The target is a SnoaL-like domain-containing protein.

Target sequence: MSDQAAIQAVLNDSYQAWEAGDADGMVADYTEDATAVMPGSLRTGRDMIRDNMAQAFEGPLKGSSTWNKQLSFRLVGRDAAIVISESGILFPGETEVPDARKVHATWLFEKRDGRWLIAAYHNSPAQPLE

Starting nanobody, numbered sequentially along the chain: EVQLLESGGGEVQPGGSLRLSCAASGFTLDNYMLSWYRQAPGKQREWVSTIINGRSTSYAESVKGRFTISRDNAKNTLYLQMSSLRAEDTAVYYCAKWDDVYIWFQEEGISWGQGTLVTVKP

The predicted pose of the binder on its target:
């Protein structure tokens, strides 16, 4: 399996776990020290990410799924990779994510013991702020 | 300036009904994610219900089938219709506006109302 295919599988498994409301599954392929950064928010460590998402899946993200469009992939040496996506959250009853709620996301991957893992996530709104 | 003002709380017997209102100013409800939360004495604030785009609604399992979230864009008002009320529904109810919804949950981006007390008598 190519590195690109393995990394895509890591992302797809995480997206499927989100749709199932499964916080443990969502972070299963994160490094223990992974970070997630979003506007006004910093999550440090896989356990913090997992705990926050478990609460969200029992709250405002209940029944949601993600929409994701990969924009680019590149290896950084042999053991790191960067994926850029355009992404958003689909709430129950929605058929598309409105442009105002789309982000550009950077996913940093690290290869450890032959496994690709998410080491960092960072996003920014896809549209300019007014 | 964003402001949210809840009303409609009060005392009610078990099995009764109340309609909570949340009048919004400083923004229009249109495309925002809007929620109700509640906080019982001595407990953490908990999520009750969310509405997005006037059509996508979700509910905490403890209130599903008994509470209905809705909004009236012409009056710029969010509602929570509560029925089949139980003693455990006693709490201060807050409406909440999410400033932005990015791919992950972000509680720091919530604008809160002042709350309205609902008391369900034993």
């Amino acid at each position: 399996m190519s590195d690109q295919a393995a990394i895509q599988a890591v992302l797809n498994d995480s997206y499927q776990a989100w749709e199932a409301g499964d916080a443990d599954g969502m972070v299963a392929d994160y490094t223990e020290d992974a970070t997630a950064v979003m506007p006004g928010s910093l999550r440090t460590g896989r356990d913090m990410i997992r705990d926050n998402m478990a609460q969200a899946f029992e709250g405002p993200l209940k029944g949601s799924s993600t929409w994701n469009k990969q924009l680019s992939f590149r290896l950084v040496g042999r053991d790191a990779a960067i994926v850029i996506s355009e992404s958003g959250i689909l709430f129950p009853g929605e058929t598309e994510v409105p442009d105002a709620r789309k982000v550009h996301a950077t996913w940093l991957f690290e290869k450890r013991d032959g496994r690709w893992l998410i080491a960092a996530y960072h996003n920014s709104p896809a549209q300019p702020l007014e | 300036e964003v402001q949210l003002l809840e009303s409609g709380g009060g005392e009610v017997q078990p099995g009764g009904s109340l309609r909570l209102s949340c009048a919004a100013s400083g923004f229009t409800l249109d495309n925002y994610m809007l929620s109700w939360y509640r906080q019982a004495p001595g407990k953490q604030r908990e999520w009750v219900s969310t509405i997005i785009n006037g059509r996508s609604t979700s509910y905490a399992e403890s209130v599903k089938g008994r509470f209905t979230i809705s909004r009236d864009n012409a009056k710029n008002t969010l509602y929570l219709q509560m029925s089949s009320l139980r003693a455990e529904d006693t709490a201060v109810y807050y409406c909440a506006k999410w400033d932005d919804v990015y791919i992950w949950f972000q509680e720091e981006g919530i604008s809160w109302g002042q709350g309205t007390l609902v008391t369900v008598k034993p």

All structures and binding effects reported here are predictions, not measurements.

Round 1 mutates binder Ser58 to Tyr in CDR2. Versus the starting sequence, the variant is predicted to be the weaker binder. Ser58 has no steady contact with the target, and the Tyr58 variant cannot be placed reliably, so contacts do not explain the loss. The start remains the parent sequence.

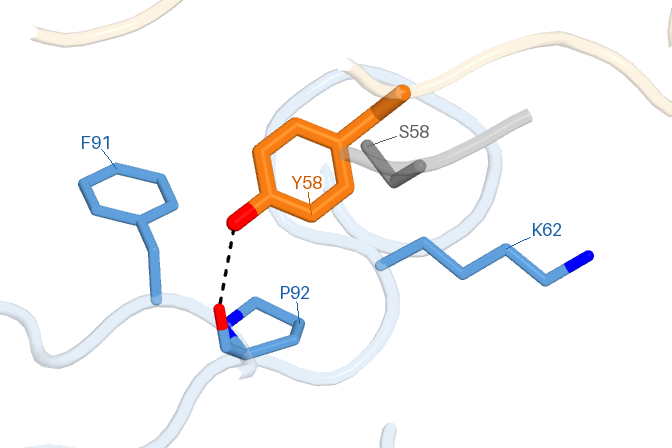
Ser58 to Tyr is shown with the old side chain gray, the new one orange, and target Lys62, Phe91 and Pro92 blue. Only one of the repeated predictions is pictured each time, with dashes for its possible hydrogen bonds; the text counts only contacts that most of the models share.

Round 2 changes Val101 to Tyr in CDR3, and the computed binding outlook is neutral. Valine only grazes target Arg101, whereas tyrosine reaches target Pro125 and Leu129, and binder Met33 picks up target Pro60. The extra packing brings no evident benefit, and Val101 stays.

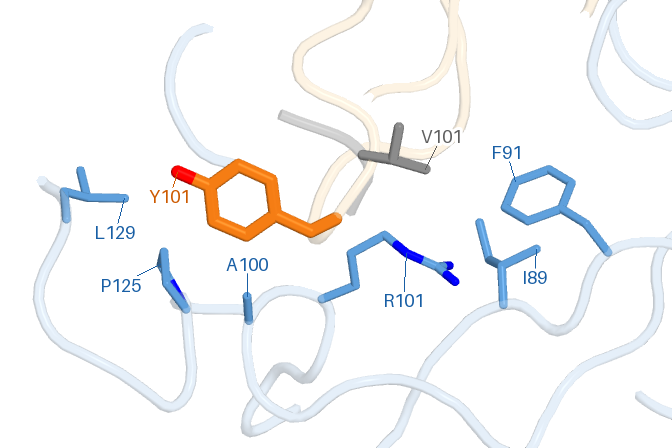
Val101 to Tyr is shown with target Ile89, Phe91, Ala100, Arg101, Pro125 and Leu129.

Round 3 examines Ile52 to Trp in CDR2, and the modelled result is a loss relative to the parent sequence. Ile52 rests against Phe91 in a target loop. The variant has no dependable placement, so it is only an inference that the large indole fits this spot poorly. Ile52 is kept.

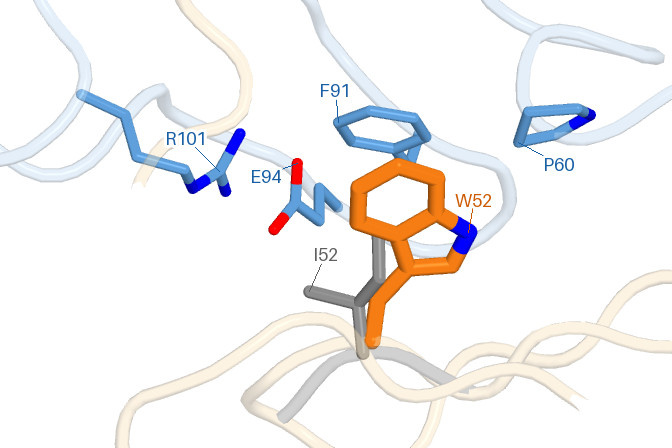
Ile52 to Trp is laid onto the parent's pose, beside target Pro60, Phe91, Glu94 and Arg101.

In round 4, with Trp104 to Phe in CDR3, predicted binding is weaker than for the parent sequence. Trp104 sits in a hydrophobic pocket formed by target Trp18, Met26, Ala36, Met38, Ile49 and Tyr121. A smaller ring may fill it less well, although the variant's position is too uncertain to show this. Trp104 remains.

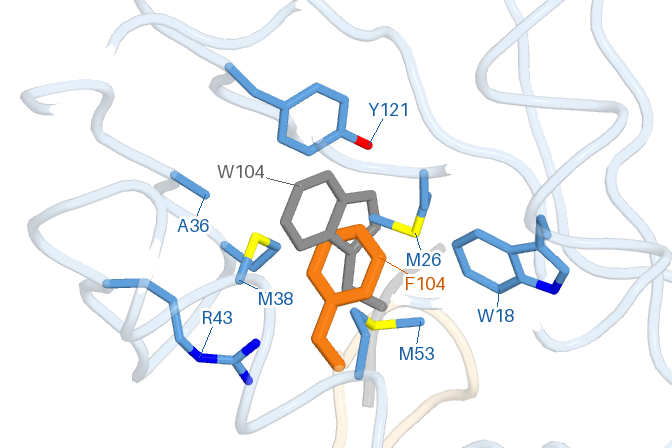
Trp104 to Phe is shown among target Trp18, Met26, Ala36, Met38, Arg43, Met53 and Tyr121.

Round 5 mutates binder Ile52 to Met. Versus the parent sequence, the variant is expected to bind more weakly. No trustworthy complex emerges, leaving the fate of the contact with target Phe91 unknown. Since both tryptophan and flexible methionine fall short, the site may prefer the compact, branched isoleucine, which stays.

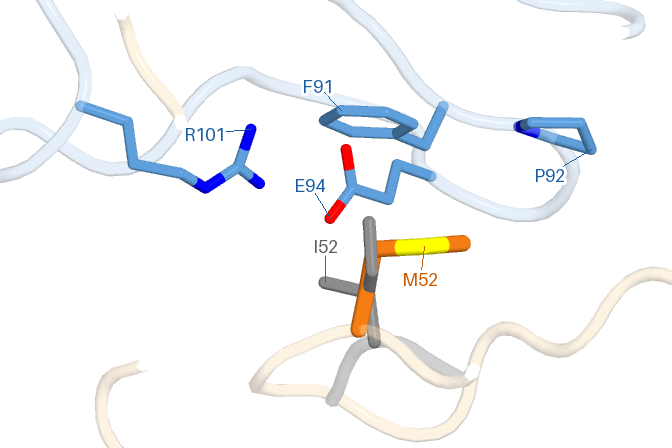
Ile52 to Met appears with target Phe91, Pro92, Glu94 and Arg101.

Round 6 changes Met33 to Ile in CDR1, and the predicted binding outlook is positive. Both side chains lie against target Phe91. Elsewhere, binder Trp98 gains target Leu61, binder Val101 settles against target Arg101, and the backbone of binder Tyr102 hydrogen-bonds to target Asn123, while binder Ile103 leaves target Ile89. The stiffer isoleucine may help seat CDR3. Ile33 enters the parent sequence.

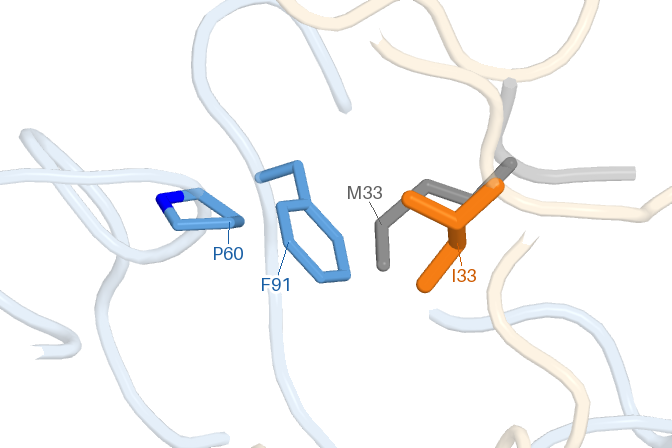
Met33 to Ile is shown beside target Pro60 and Phe91.

Round 7 tests Trp98 to Tyr in CDR3, and the computed result is parity with the parent sequence. Tryptophan contacts target Leu61 and Phe91, while tyrosine meets target Pro60. Binder Phe105 trades target Ala56 for Phe91, and binder Asp100 gains target Pro39. These adjustments may offset the smaller ring, but the mutation is not carried forward.

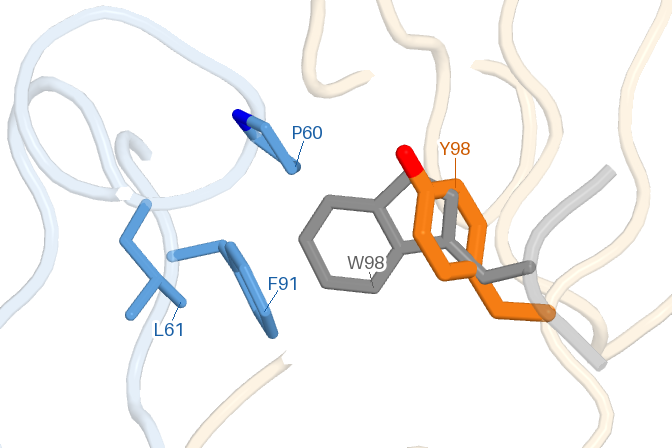
Trp98 to Tyr is shown with target Pro60, Leu61 and Phe91.

In round 8, with binder Trp104 to Gly, modelled binding is far weaker than for the parent sequence. Tryptophan's pocket contacts, which now include target Met53, give way to glancing contact with target Arg43 and Met53. The nanobody shifts, and its Trp47, Trp98 and Val101 lose target Lys62, Leu61 and Arg101, respectively. This suggests that the indole anchors the wider interface, and it is retained.

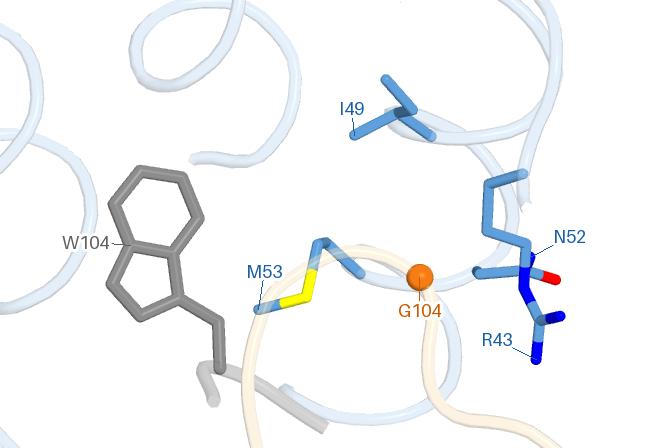
Trp104 to Gly is shown with the old binder laid onto the new pose, near target Arg43, Ile49, Asn52 and Met53.

Round 9 mutates Gly54 to Glu in CDR2. Versus the parent sequence, the variant is predicted to be the stronger binder. Neither residue holds a steady contact with the target, so the interface offers no direct explanation. Replacing glycine might restrain the loop, or the added charge might act at a distance. Glu54 is carried forward.

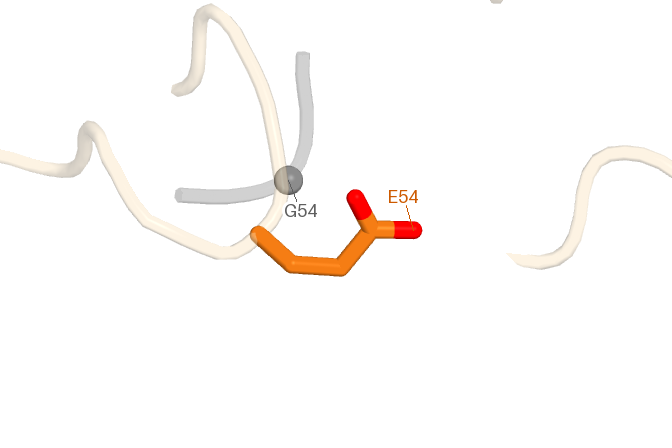
Gly54 to Glu is shown with no target residue close enough to draw.

Round 10 changes Gln106 to Asn in CDR3, and the modelled binding outlook is neutral. Glutamine hydrogen-bonds to target Ser41, while the shorter amide only brushes target Gly40, Ser41 and Arg43. That bond appears to contribute little, perhaps because water can replace it. Gln106 stays.

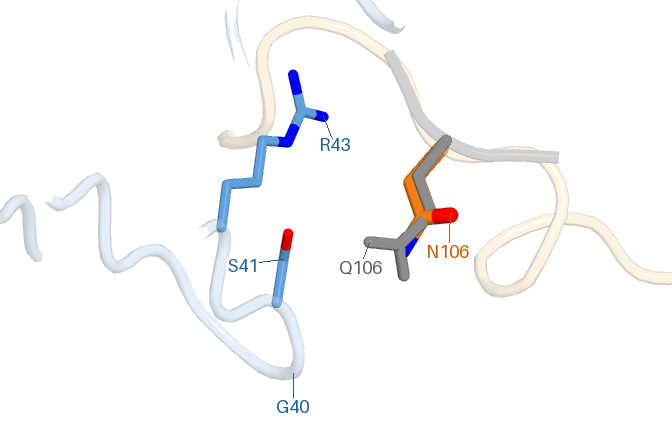
Gln106 to Asn appears beside target Gly40, Ser41 and Arg43.

Round 11 examines Thr50 to Asn in CDR2, and the result is a predicted gain over the parent sequence. Threonine scarcely reaches target Pro60, but asparagine hydrogen-bonds to its backbone. Proline offers a carbonyl acceptor there, and the longer amide side chain plausibly puts a donor within range. Asn50 joins the parent sequence.

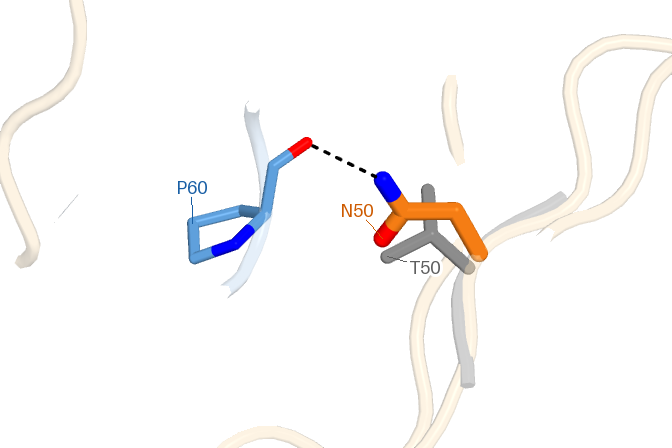
Thr50 to Asn is shown with target Pro60.

In round 12, with binder Trp104 to Gln, computed binding is weaker than for the parent sequence. Glutamine keeps none of tryptophan's pocket contacts. Binder Tyr102 also loses its hydrogen bond to the backbone of target Ala100, and binder Ile103 leaves target Met38 and Pro39. A smaller, polar side chain seems a poor match for the hydrophobic lining, and the mutation is dropped.

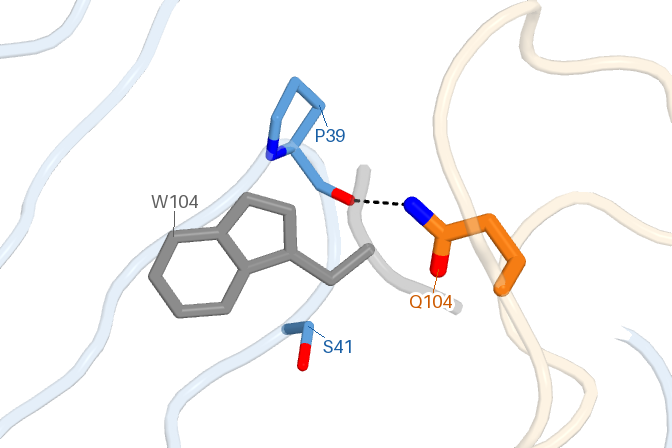
Trp104 to Gln is shown with the old binder laid onto the new pose, near target Pro39 and Ser41.

Round 13 mutates binder Gln106 to Tyr. Versus the parent sequence, the variant is expected to bind about equally well. Hydrogen bonds to target Ser41 and the Gly40 backbone are exchanged for packing against target Ala56 and Pro60. Binder Phe105 gains packing with target Ala36, Met38 and Arg43 but loses its backbone hydrogen bond to that arginine, and binder Ile103 loses target Met38 and Pro39. The changes seem to cancel, and Gln106 remains.

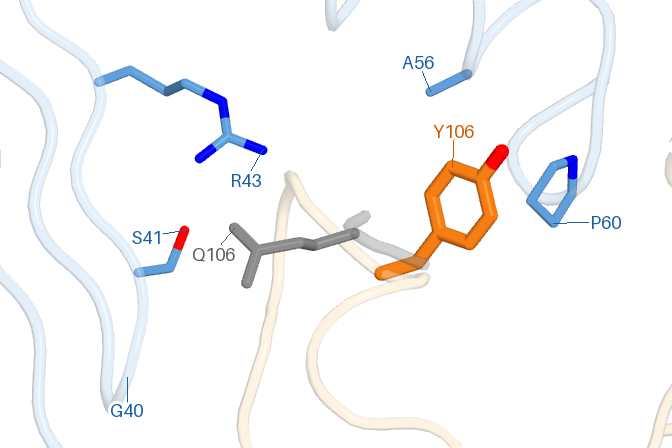
Gln106 to Tyr is shown with target Gly40, Ser41, Arg43, Ala56 and Pro60.

Round 14 changes binder Trp104 to Glu, and the predicted binding outlook is negative. Of the target's pocket residues, glutamate retains only Met38 and Met53. The backbones of binder Tyr102 and Phe105 lose their hydrogen bonds to target Asn123 and Arg43, and binder Ile103 loses target Met38. Incomplete filling is again a likely cause, possibly compounded by charge in nonpolar surroundings. Trp104 is kept.

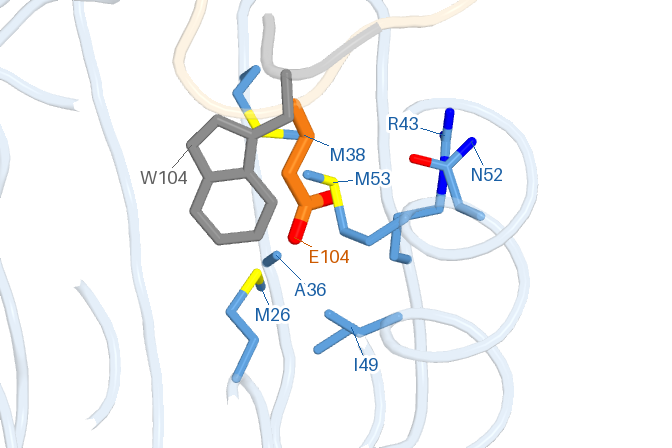
Trp104 to Glu appears among target Met26, Ala36, Met38, Arg43, Ile49, Asn52 and Met53.

Round 15 tests binder Trp98 to Tyr on the current parent sequence, and the computed result is a large loss. Tryptophan spans target Pro60 and Phe91, whereas tyrosine touches only Pro60. The same mutation is neutral in round 7, before Glu54 and Asn50 are present, and there binder Phe105 picks up target Phe91. No such compensation appears here, which may matter, though contacts alone do not explain the size of the drop. Trp98 stays.

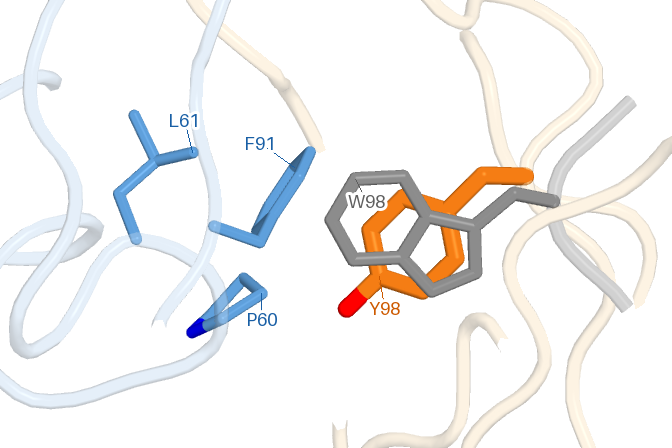
Trp98 to Tyr is shown beside target Pro60, Leu61 and Phe91.

In round 16, with Ile103 to Ala in CDR3, predicted binding is stronger than for the parent sequence. Isoleucine lies against target Met38 and Pro39; alanine keeps Met38 and adds a hydrogen bond from its own backbone to target Arg43. Binder Gln106 switches its hydrogen bond from target Ser41 to the backbone of target Pro39. Less bulk may let the CDR3 backbone approach the target strand more closely. Ala103 is carried forward.

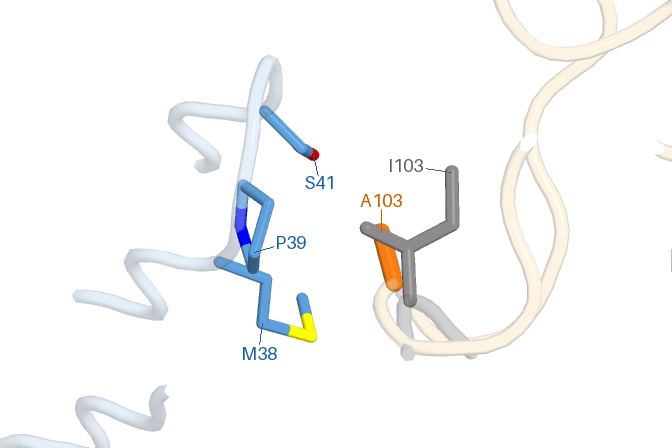
Ile103 to Ala is shown with target Met38, Pro39 and Ser41.

Round 17 mutates Arg55 to Asn in CDR2. Versus the parent sequence, the variant is modelled as about an equally good binder. Both residues merely skim target Pro92 and Gly93, so arginine's length and charge appear to matter little here. Arg55 stays.

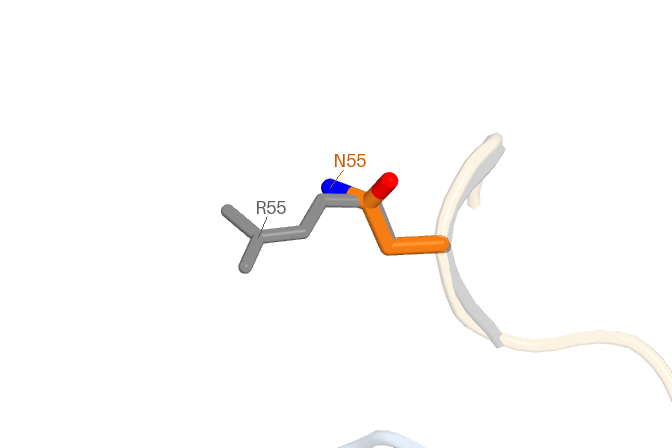
Arg55 to Asn is shown with no target residue near enough to draw.

The best design overall combines Met33 to Ile, Thr50 to Asn, Gly54 to Glu and Ile103 to Ala. It is predicted to bind far better than the start, with a confidently modelled interface.

Final sequence: EVQLLESGGGEVQPGGSLRLSCAASGFTLDNYILSWYRQAPGKQREWVSNIINERSTSYAESVKGRFTISRDNAKNTLYLQMSSLRAEDTAVYYCAKWDDVYAWFQEEGISWGQGTLVTVKP

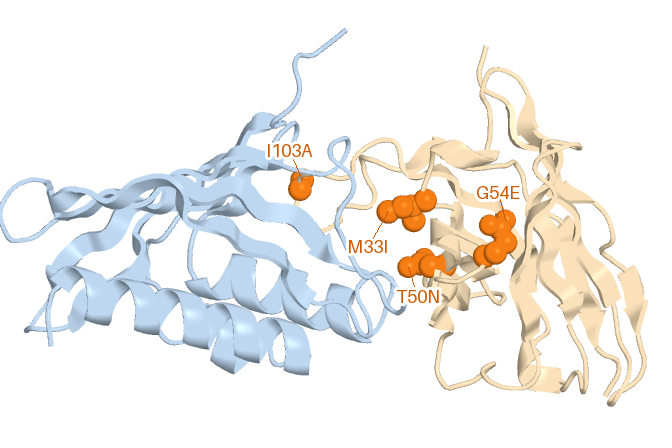
The final complex is shown with the target pale blue, the binder pale orange, and side chains that differ from the start as orange spheres.

Against this target, the predictions favor a tryptophan at binder position 104, filling the pocket of target Trp18, Met26, Ala36, Met38, Met53 and Tyr121. Beside it they favor a small residue at 103, with the backbone of binder residues 103 to 105 hydrogen-bonded to target Arg43 and that of binder Tyr102 to target Asn123. At the target's loops, they favor branched isoleucines at binder positions 33 and 52 against target Phe91, a tryptophan at 98 bridging target Phe91 and Pro60, and an asparagine at 50 donating to the Pro60 backbone. Glutamate is preferred over glycine at binder position 54, for reasons the contacts leave open.

The predictions argue against smaller side chains at binder position 104, whether aromatic, polar or charged, and against tryptophan or methionine at 52, tyrosine at 58, and tyrosine at 98 once Asn50 and Glu54 are present. Binder positions 55, 101 and 106 tolerate the replacements tried, but added packing at 101 or 106 brings no predicted gain.